Interviewer: What is the target, and where does the binder sit on it?

Designer: It is a gene transfer agent family protein from Erythrobacteraceae. The site is a mostly helical surface with hydrophobic side chains alongside polar and charged ones, and a 66-residue minibinder meets it mainly through its fourth helix. Every structure and outcome here is computed, and none rests on a binding measurement.

Interviewer: The target sequence is: MTRSANAMRGEAEFGIDGQTCLLRPSFENLVAAEEEIGSLFALVERASEGAITVSEITALLWHCIEPGPRPSREDVGKAVLECGLVEAIKPVRTILAQVLQGQT

The starting binder is: SMEEVLSLSPEEAVKKLKSFGPNFKAEAKKVAKKYKKKVKESSSSEEKKEFRKAYKFFLLLLIDLQ

Co-folded model of the target and the binder:
Amino acid sequence: MTRSANAMRGEAEFGIDGQTCLLRPSFENLVAAEEEIGSLFALVERASEGAITVSEITALLWHCIEPGPRPSREDVGKAVLECGLVEAIKPVRTILAQVLQGQT
Amino acid sequence: SMEEVLSLSPEEAVKKLKSFGPNFKAEAKKVAKKYKKKVKESSSSEEKKEFRKAYKFFLLLLIDLQ
């Protein structure tokens, strides 16, 4: 159904309702995420301190879901809570690593 | 020293960091803060670039250690 994620491009996968969603940190997706949750570099700093919230994880994942219609924000949030923060941070880390590659 | 992890892959760096004793997270945070300060205080564009690279590396390691 969806193609496999390529971590070299910052892509990751996340399971929602028994289906694997592709996460793609495209320019458009990351800009939309920043408009909602603020600077993604600041988010990296909060995540490194263990201060990243379920709401922030949910928002970043939701903005990066491709292709097709995104699940509801609520469904993404439920999936984050079901798998737990230790597991949900892994795809977030892959996305954020791509964000950091673009900053010098 | 803890900074020798900068030459390792992320996976190897996590393993190495855990070997530095029970306070490895706190020590890694100190190193990240040190590089953040070095970026701020450096007058050299090339030094800033290298210190930023080290800072970003440690930020990602700290996420991996969560």

Each round edits the parent, meaning the best binder so far. How do A54E and D64E fare in the first?

Designer: They are predicted to be very harmful. Both are in helix 4. Position 54 has no steady target contact before or after, and glutamate at 64 keeps the aspartate's packing and salt bridge with target R93. The contacts don't explain the drop.

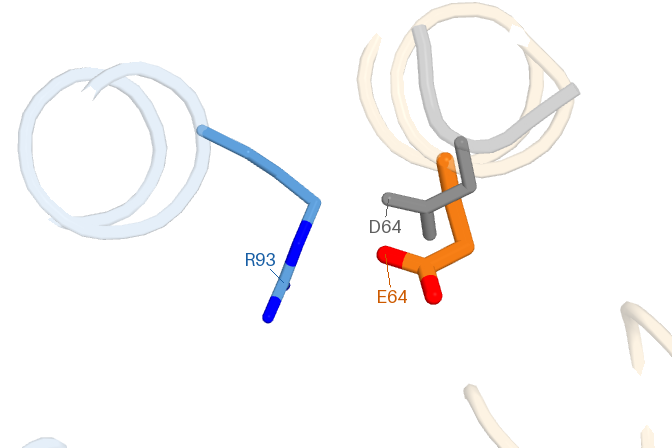
D64E beside target R93, with the old side chain gray, the new one orange and the target blue. These views use one predicted model apiece and draw its polar contacts as dashes; a bond that most other predictions lack is treated as absent in the text.

Interviewer: What about K36A in helix 3 with L59Q in helix 4?

Designer: That pair is also predicted to be very harmful. Alanine loses the salt bridge to target E45. Glutamine keeps the leucine's contact with target V44 and hydrogen-bonds to S48, but leaves F41. The new bond may be too little to repay a lost charge pair and lost hydrophobic packing.

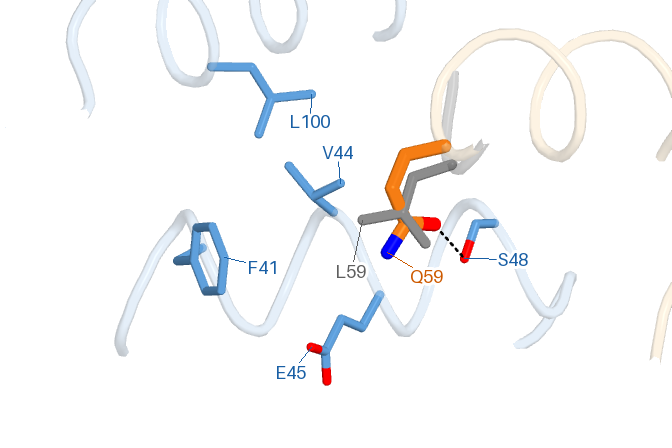
L59Q with target F41, V44, E45, S48 and L100.

Interviewer: And K56G with L59I, both in helix 4?

Designer: The prediction is strongly harmful. The lysine lies against target F41, L100 and Q103 and bonds to the backbone of the last two, while glycine only grazes L100. Isoleucine trades target F41 for L100. Both positions thus leave F41, and glycine may also loosen the helix.

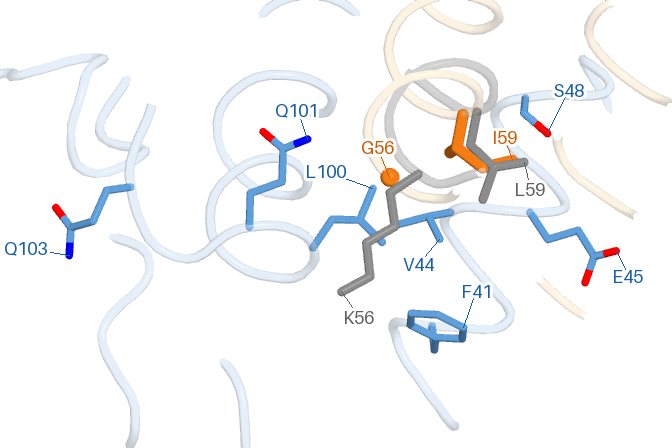
K56G and L59I with target residues including F41, V44, L100 and Q103.

Interviewer: Round four brings K56S and D64S.

Designer: These are predicted to be harmful, though less severely. Serine at 56 keeps only target L100, and at 64 a hydrogen bond replaces the salt bridge to target R93. Binder L59 also loses target F41. The short side chains probably reach too little of the surface.

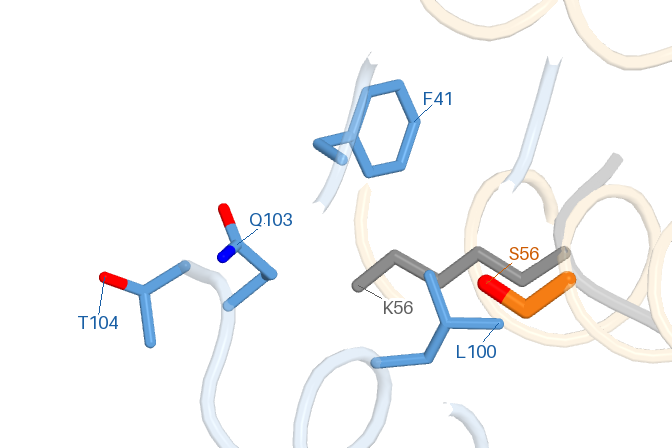
K56S with target F41, L100, Q103 and T104.

Interviewer: What happens with K56F and L59H?

Designer: They are predicted to be helpful, and this design becomes the parent. Phenylalanine gives up the lysine's backbone bonds but nestles against target F41, V44, V99 and L100, a hydrophobic patch that plausibly suits an aromatic ring. Histidine leaves target F41, keeps V44, adds E45 and hydrogen-bonds to S48. Binder K36, V39 and R52 now touch target F41, although binder Y55 loses its bond to target E45. Neither edit can take the credit alone.

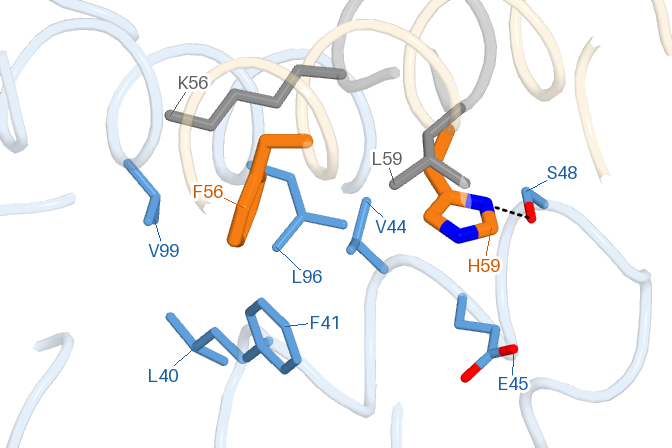
K56F and L59H with target residues including F41, V44, S48 and V99.

Interviewer: From that parent, how do V39E in helix 3 and Y55D in helix 4 do?

Designer: Together they are predicted to be highly harmful. The valine rests on target F41, whereas glutamate finds no steady partner. Aspartate still touches F41 but loses the tyrosine's bond to its backbone and the contact with target V44. Two negative charges probably sit poorly by a hydrophobic patch and the target's acidic E45.

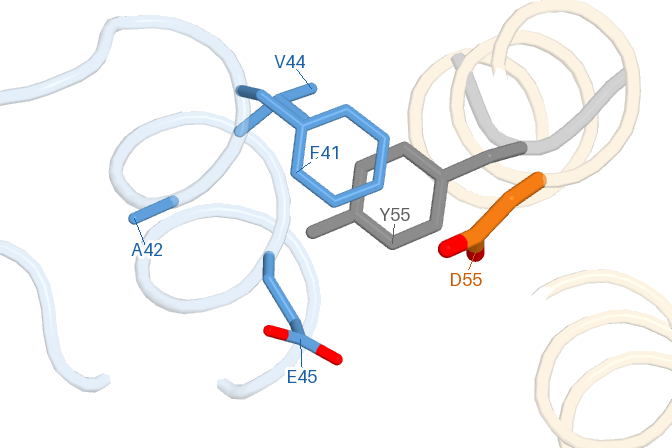
Y55D with target F41, A42, V44 and E45.

Interviewer: Further along helix 4, what about L60Q and I63H?

Designer: They are predicted to be very harmful, and the binder can't be placed reliably. In the parent, L60 covers target R93, L96, A97 and L100, and I63 covers target A47, S48 and R93. Polar replacements may be ill suited to that largely nonpolar packing.

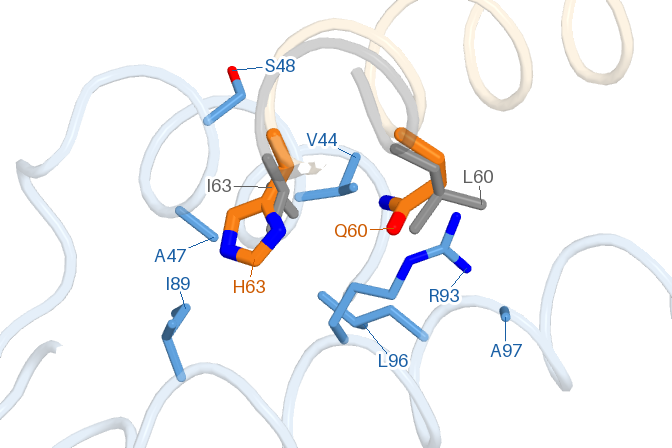
L60Q and I63H laid onto the parent's pose, near target A47, S48, R93, L96 and A97.

Interviewer: Round eight pairs F56K with Q66N, at the binder's tip.

Designer: The pair is predicted to be severely harmful, leaving the bound arrangement uncertain. It removes the ring from the hydrophobic patch and shortens the side chain that bonds to the backbone of target A47 and S48. The starting design docks with lysine at 56, so its effect may depend on the residues around it.

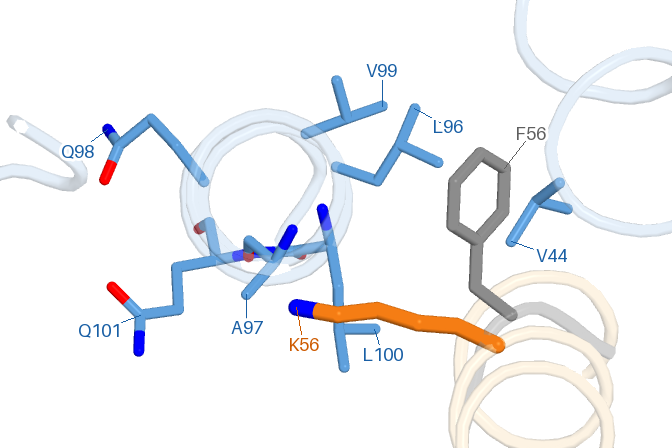
F56K laid onto the parent's pose, near target V44, L96, V99 and L100.

Interviewer: And K49Y with K53I, earlier in helix 4?

Designer: Very harmful, by the prediction, with no trustworthy placement. In the parent, K49 only brushes target Q103 and T104, and K53 leans on target L100. Such modest contacts don't account for so large an effect.

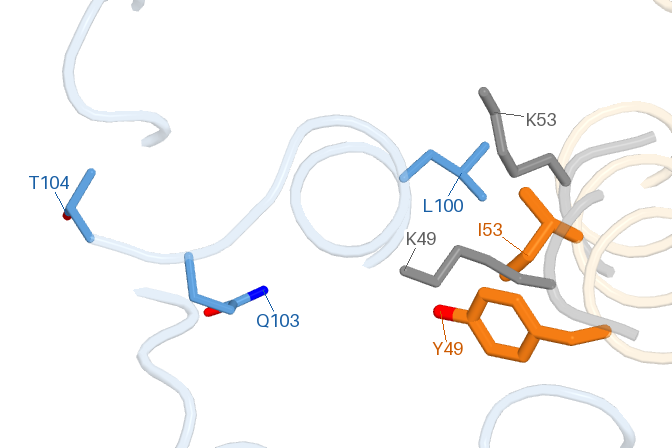
K49Y and K53I with target L100, Q103 and T104.

Interviewer: What do F56L and F57L do?

Designer: They are predicted to be strongly harmful, and no clear binding mode emerges. Binder F56 spans four hydrophobic target residues, while its neighbour F57 hardly reaches target L100. Leucine is hydrophobic too, so the size or flat shape of one or both rings may matter.

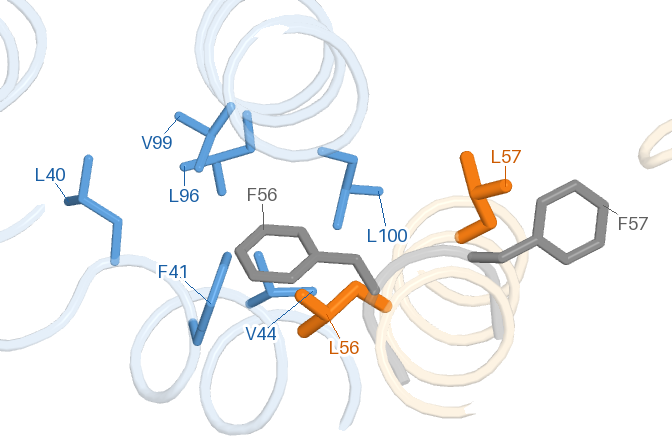
F56L and F57L with target residues including F41, V44, V99 and L100.

Interviewer: How about Y55W with F56T?

Designer: This is predicted to be very harmful. Tryptophan lies against target F41, V44 and E45 but lacks the tyrosine's backbone bond. Threonine touches only target L100 and Q101, and binder K36 and V39 come away from target F41. The cluster around F41 seems to loosen.

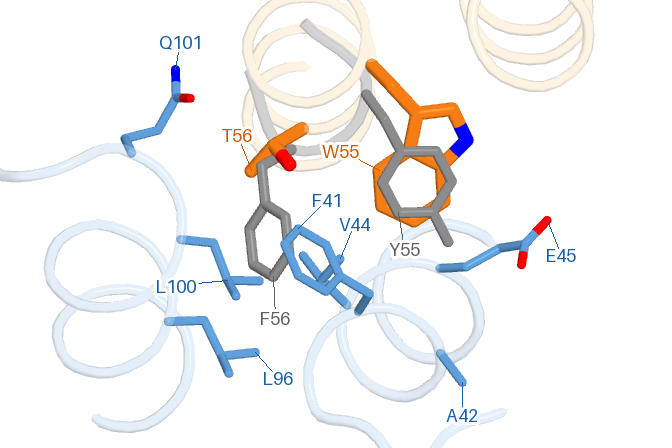
Y55W and F56T with target residues including F41, V44, E45, L100 and Q101.

Interviewer: Round twelve has R52V and H59N, both in helix 4.

Designer: These are predicted to be helpful, so both join F56 in the new parent. The arginine rests on target F41, while valine only skims F41 and V99. Asparagine drops the histidine's contact with target E45 but keeps V44 and the hydrogen bond to S48. Binder K36 gains packing against target E45, and binder L60 against target V44. The smaller side chains may let the helices settle better, though their separate effects are unknown.

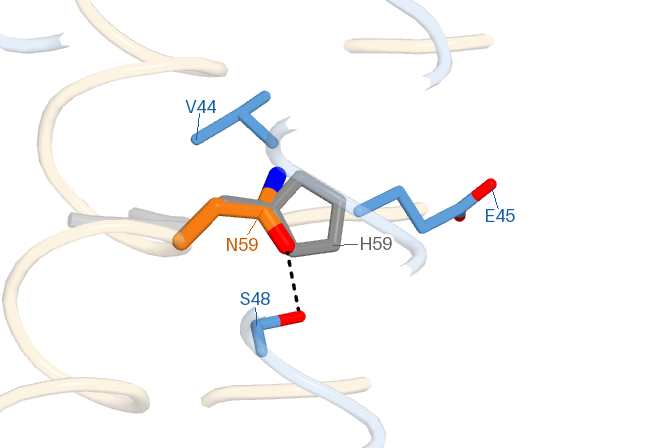
H59N with target V44, E45 and S48.

Interviewer: What comes of Y55F and N59I?

Designer: They are predicted to be highly harmful, with no dependable pose. Phenylalanine lacks the hydroxyl for bonding to the backbone of target F41, and isoleucine's side chain cannot hydrogen-bond to target S48. Those two polar links may help hold this parent in register.

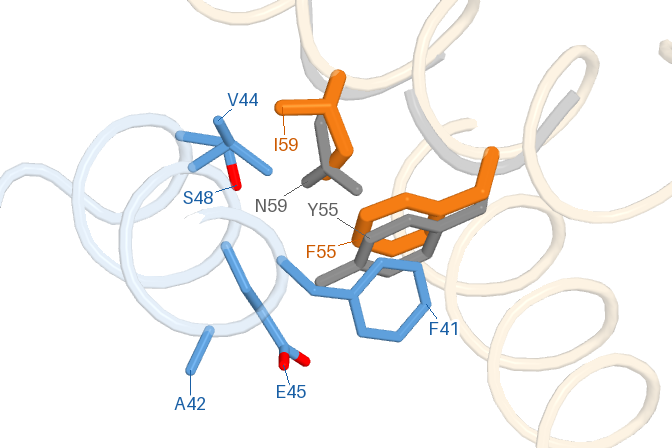
Y55F and N59I with target F41, A42, V44, E45 and S48.

Interviewer: And Y55V with D64E?

Designer: Again the prediction is very harmful. Valine keeps none of the tyrosine's contacts, and binder K36 and V39 lose target F41. Glutamate retains the salt bridge to target R93 and adds packing. The contacts point to the missing ring, but D64E is also in the first round's harmful pair, so it can't be cleared.

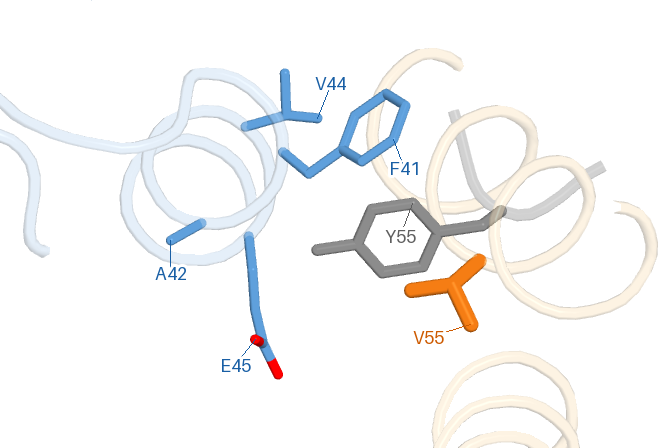
Y55V with target F41, A42, V44 and E45.

Interviewer: How do Y55I and I63Q compare with the parent?

Designer: They are predicted to be severely harmful, and the binder's position is unresolved. Isoleucine has neither the ring nor the hydroxyl that meet target F41. Glutamine puts an amide where a hydrocarbon side chain meets target A47, S48 and R93. Either could contribute.

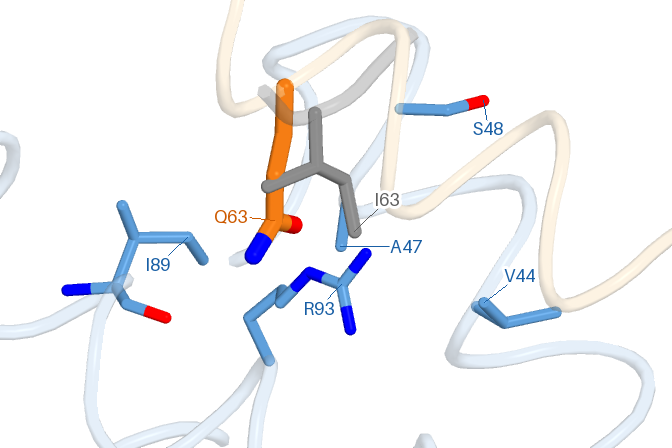
I63Q laid onto the parent's pose, with target V44, A47, S48, I89 and R93.

Interviewer: What about K36N with F56W?

Designer: That is predicted to be very harmful, with no reliable complex to inspect. Asparagine lacks the charge for the salt bridge to target E45. Tryptophan may be too bulky where phenylalanine fits among target L40, F41, V44 and V99.

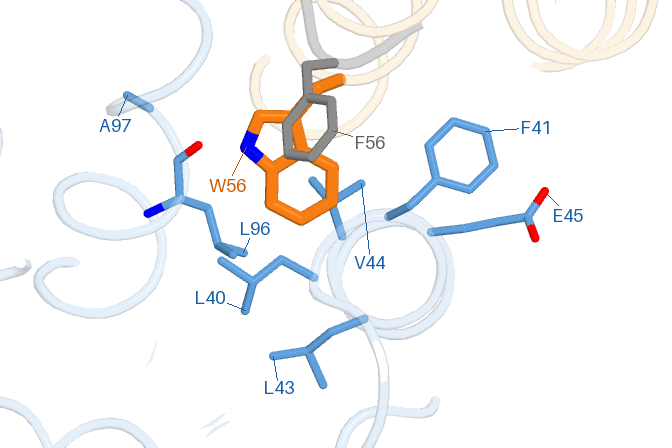
F56W laid onto the parent's pose, near target L40, F41, V44 and L96.

Interviewer: Round seventeen combines K36A and Y55F.

Designer: The combination is predicted to be harmful, though less so than the previous pair. Alanine still touches target F41, and phenylalanine lies against target F41, V44 and E45. The salt bridge to E45 and the bond to the F41 backbone are gone, which suggests that one or both add something beyond packing.

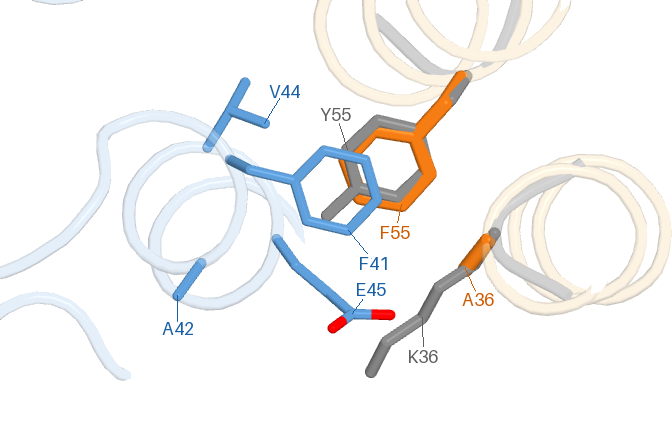
K36A and Y55F with target F41, A42, V44 and E45.

Interviewer: And F57L with I63Y?

Designer: They are predicted to be strongly harmful, and the docking becomes uncertain. In this parent, F57 rests on target L100 and I63 on target A47, S48 and R93. Tyrosine may crowd that spot, but F57L also appears in an earlier harmful pair and could share the blame.

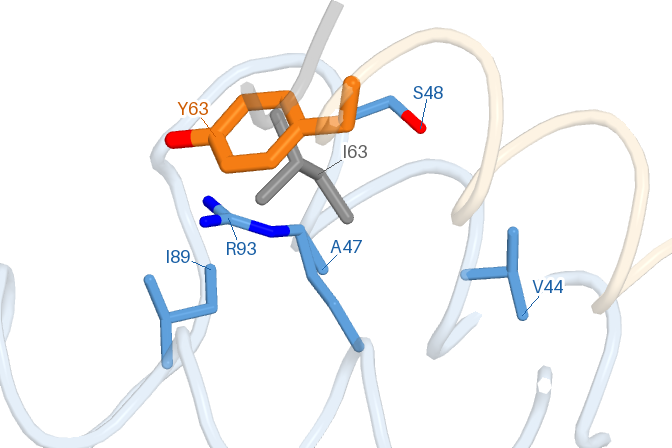
I63Y with target V44, A47, S48, I89 and R93.

Interviewer: What is the outcome for K53G and L60F?

Designer: They are predicted to be very harmful. Glycine all but loses the lysine's contact with target L100, phenylalanine swaps target L100 for L96, and binder F57 leaves L100 too. Binder L62 and I63 pick up target S48 and I89 respectively, but that apparently doesn't make up for uncovering L100 or for a more flexible helix.

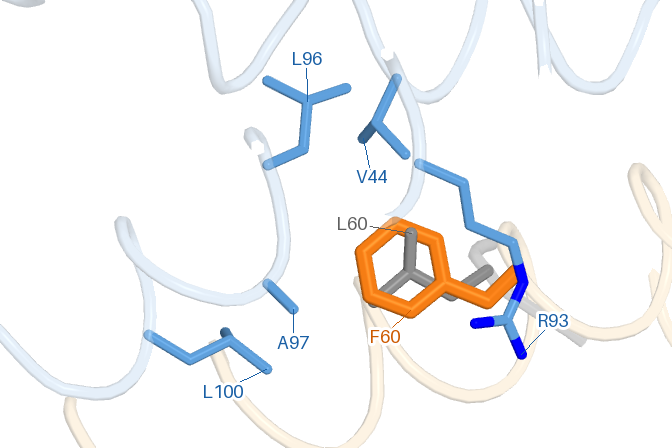
L60F with target V44, R93, L96, A97 and L100.

Interviewer: Which design is best overall?

Designer: The one from round twelve, which differs from the start by R52V, K56F and L59N. It is predicted to improve on the start, and its interface is modelled with confidence.

Its sequence is: SMEEVLSLSPEEAVKKLKSFGPNFKAEAKKVAKKYKKKVKESSSSEEKKEFVKAYFFFNLLLIDLQ

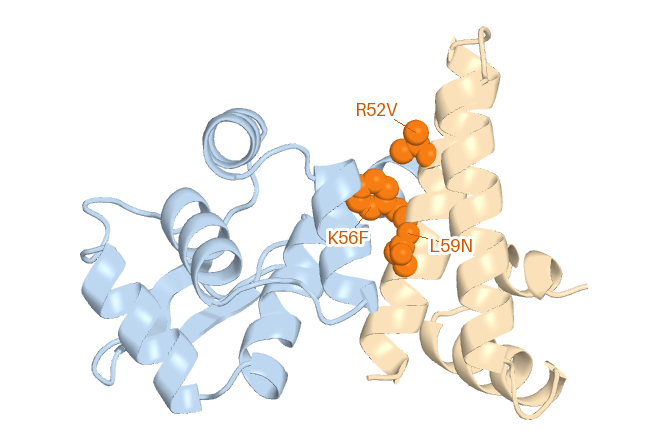
The whole final complex, with the target pale blue, the binder pale orange and the side chains that differ from the start as orange spheres.

Interviewer: So what does this target want from a binder?

Designer: Every round changes two residues, so preferences at single positions are inferences. The predictions favor a helix that covers target F41, V44 and L100 with well-fitted hydrophobic side chains. On the binder, that means phenylalanine at 56, leucine at 60 and tyrosine at 55, whose hydroxyl can also bond to the target backbone. Binder V39, K53 and F57 support them, and isoleucine at 63 extends the packing to target A47, S48 and R93.

Around that core, they favor matched polar groups: lysine at 36 for target E45, aspartate at 64 for target R93, and glutamine at 66 for the backbone of target A47 and S48. At 59, asparagine and histidine each bond to target S48 in a helpful pair, but glutamine does so in a harmful one, so that bond is no guarantee.

The predictions disfavor pairs of edits that shrink or enlarge the rings at 55 and 56, put acids beside target F41, make 60 or 63 polar or aromatic, remove the charge at 36, or bring glycine into the binding helix.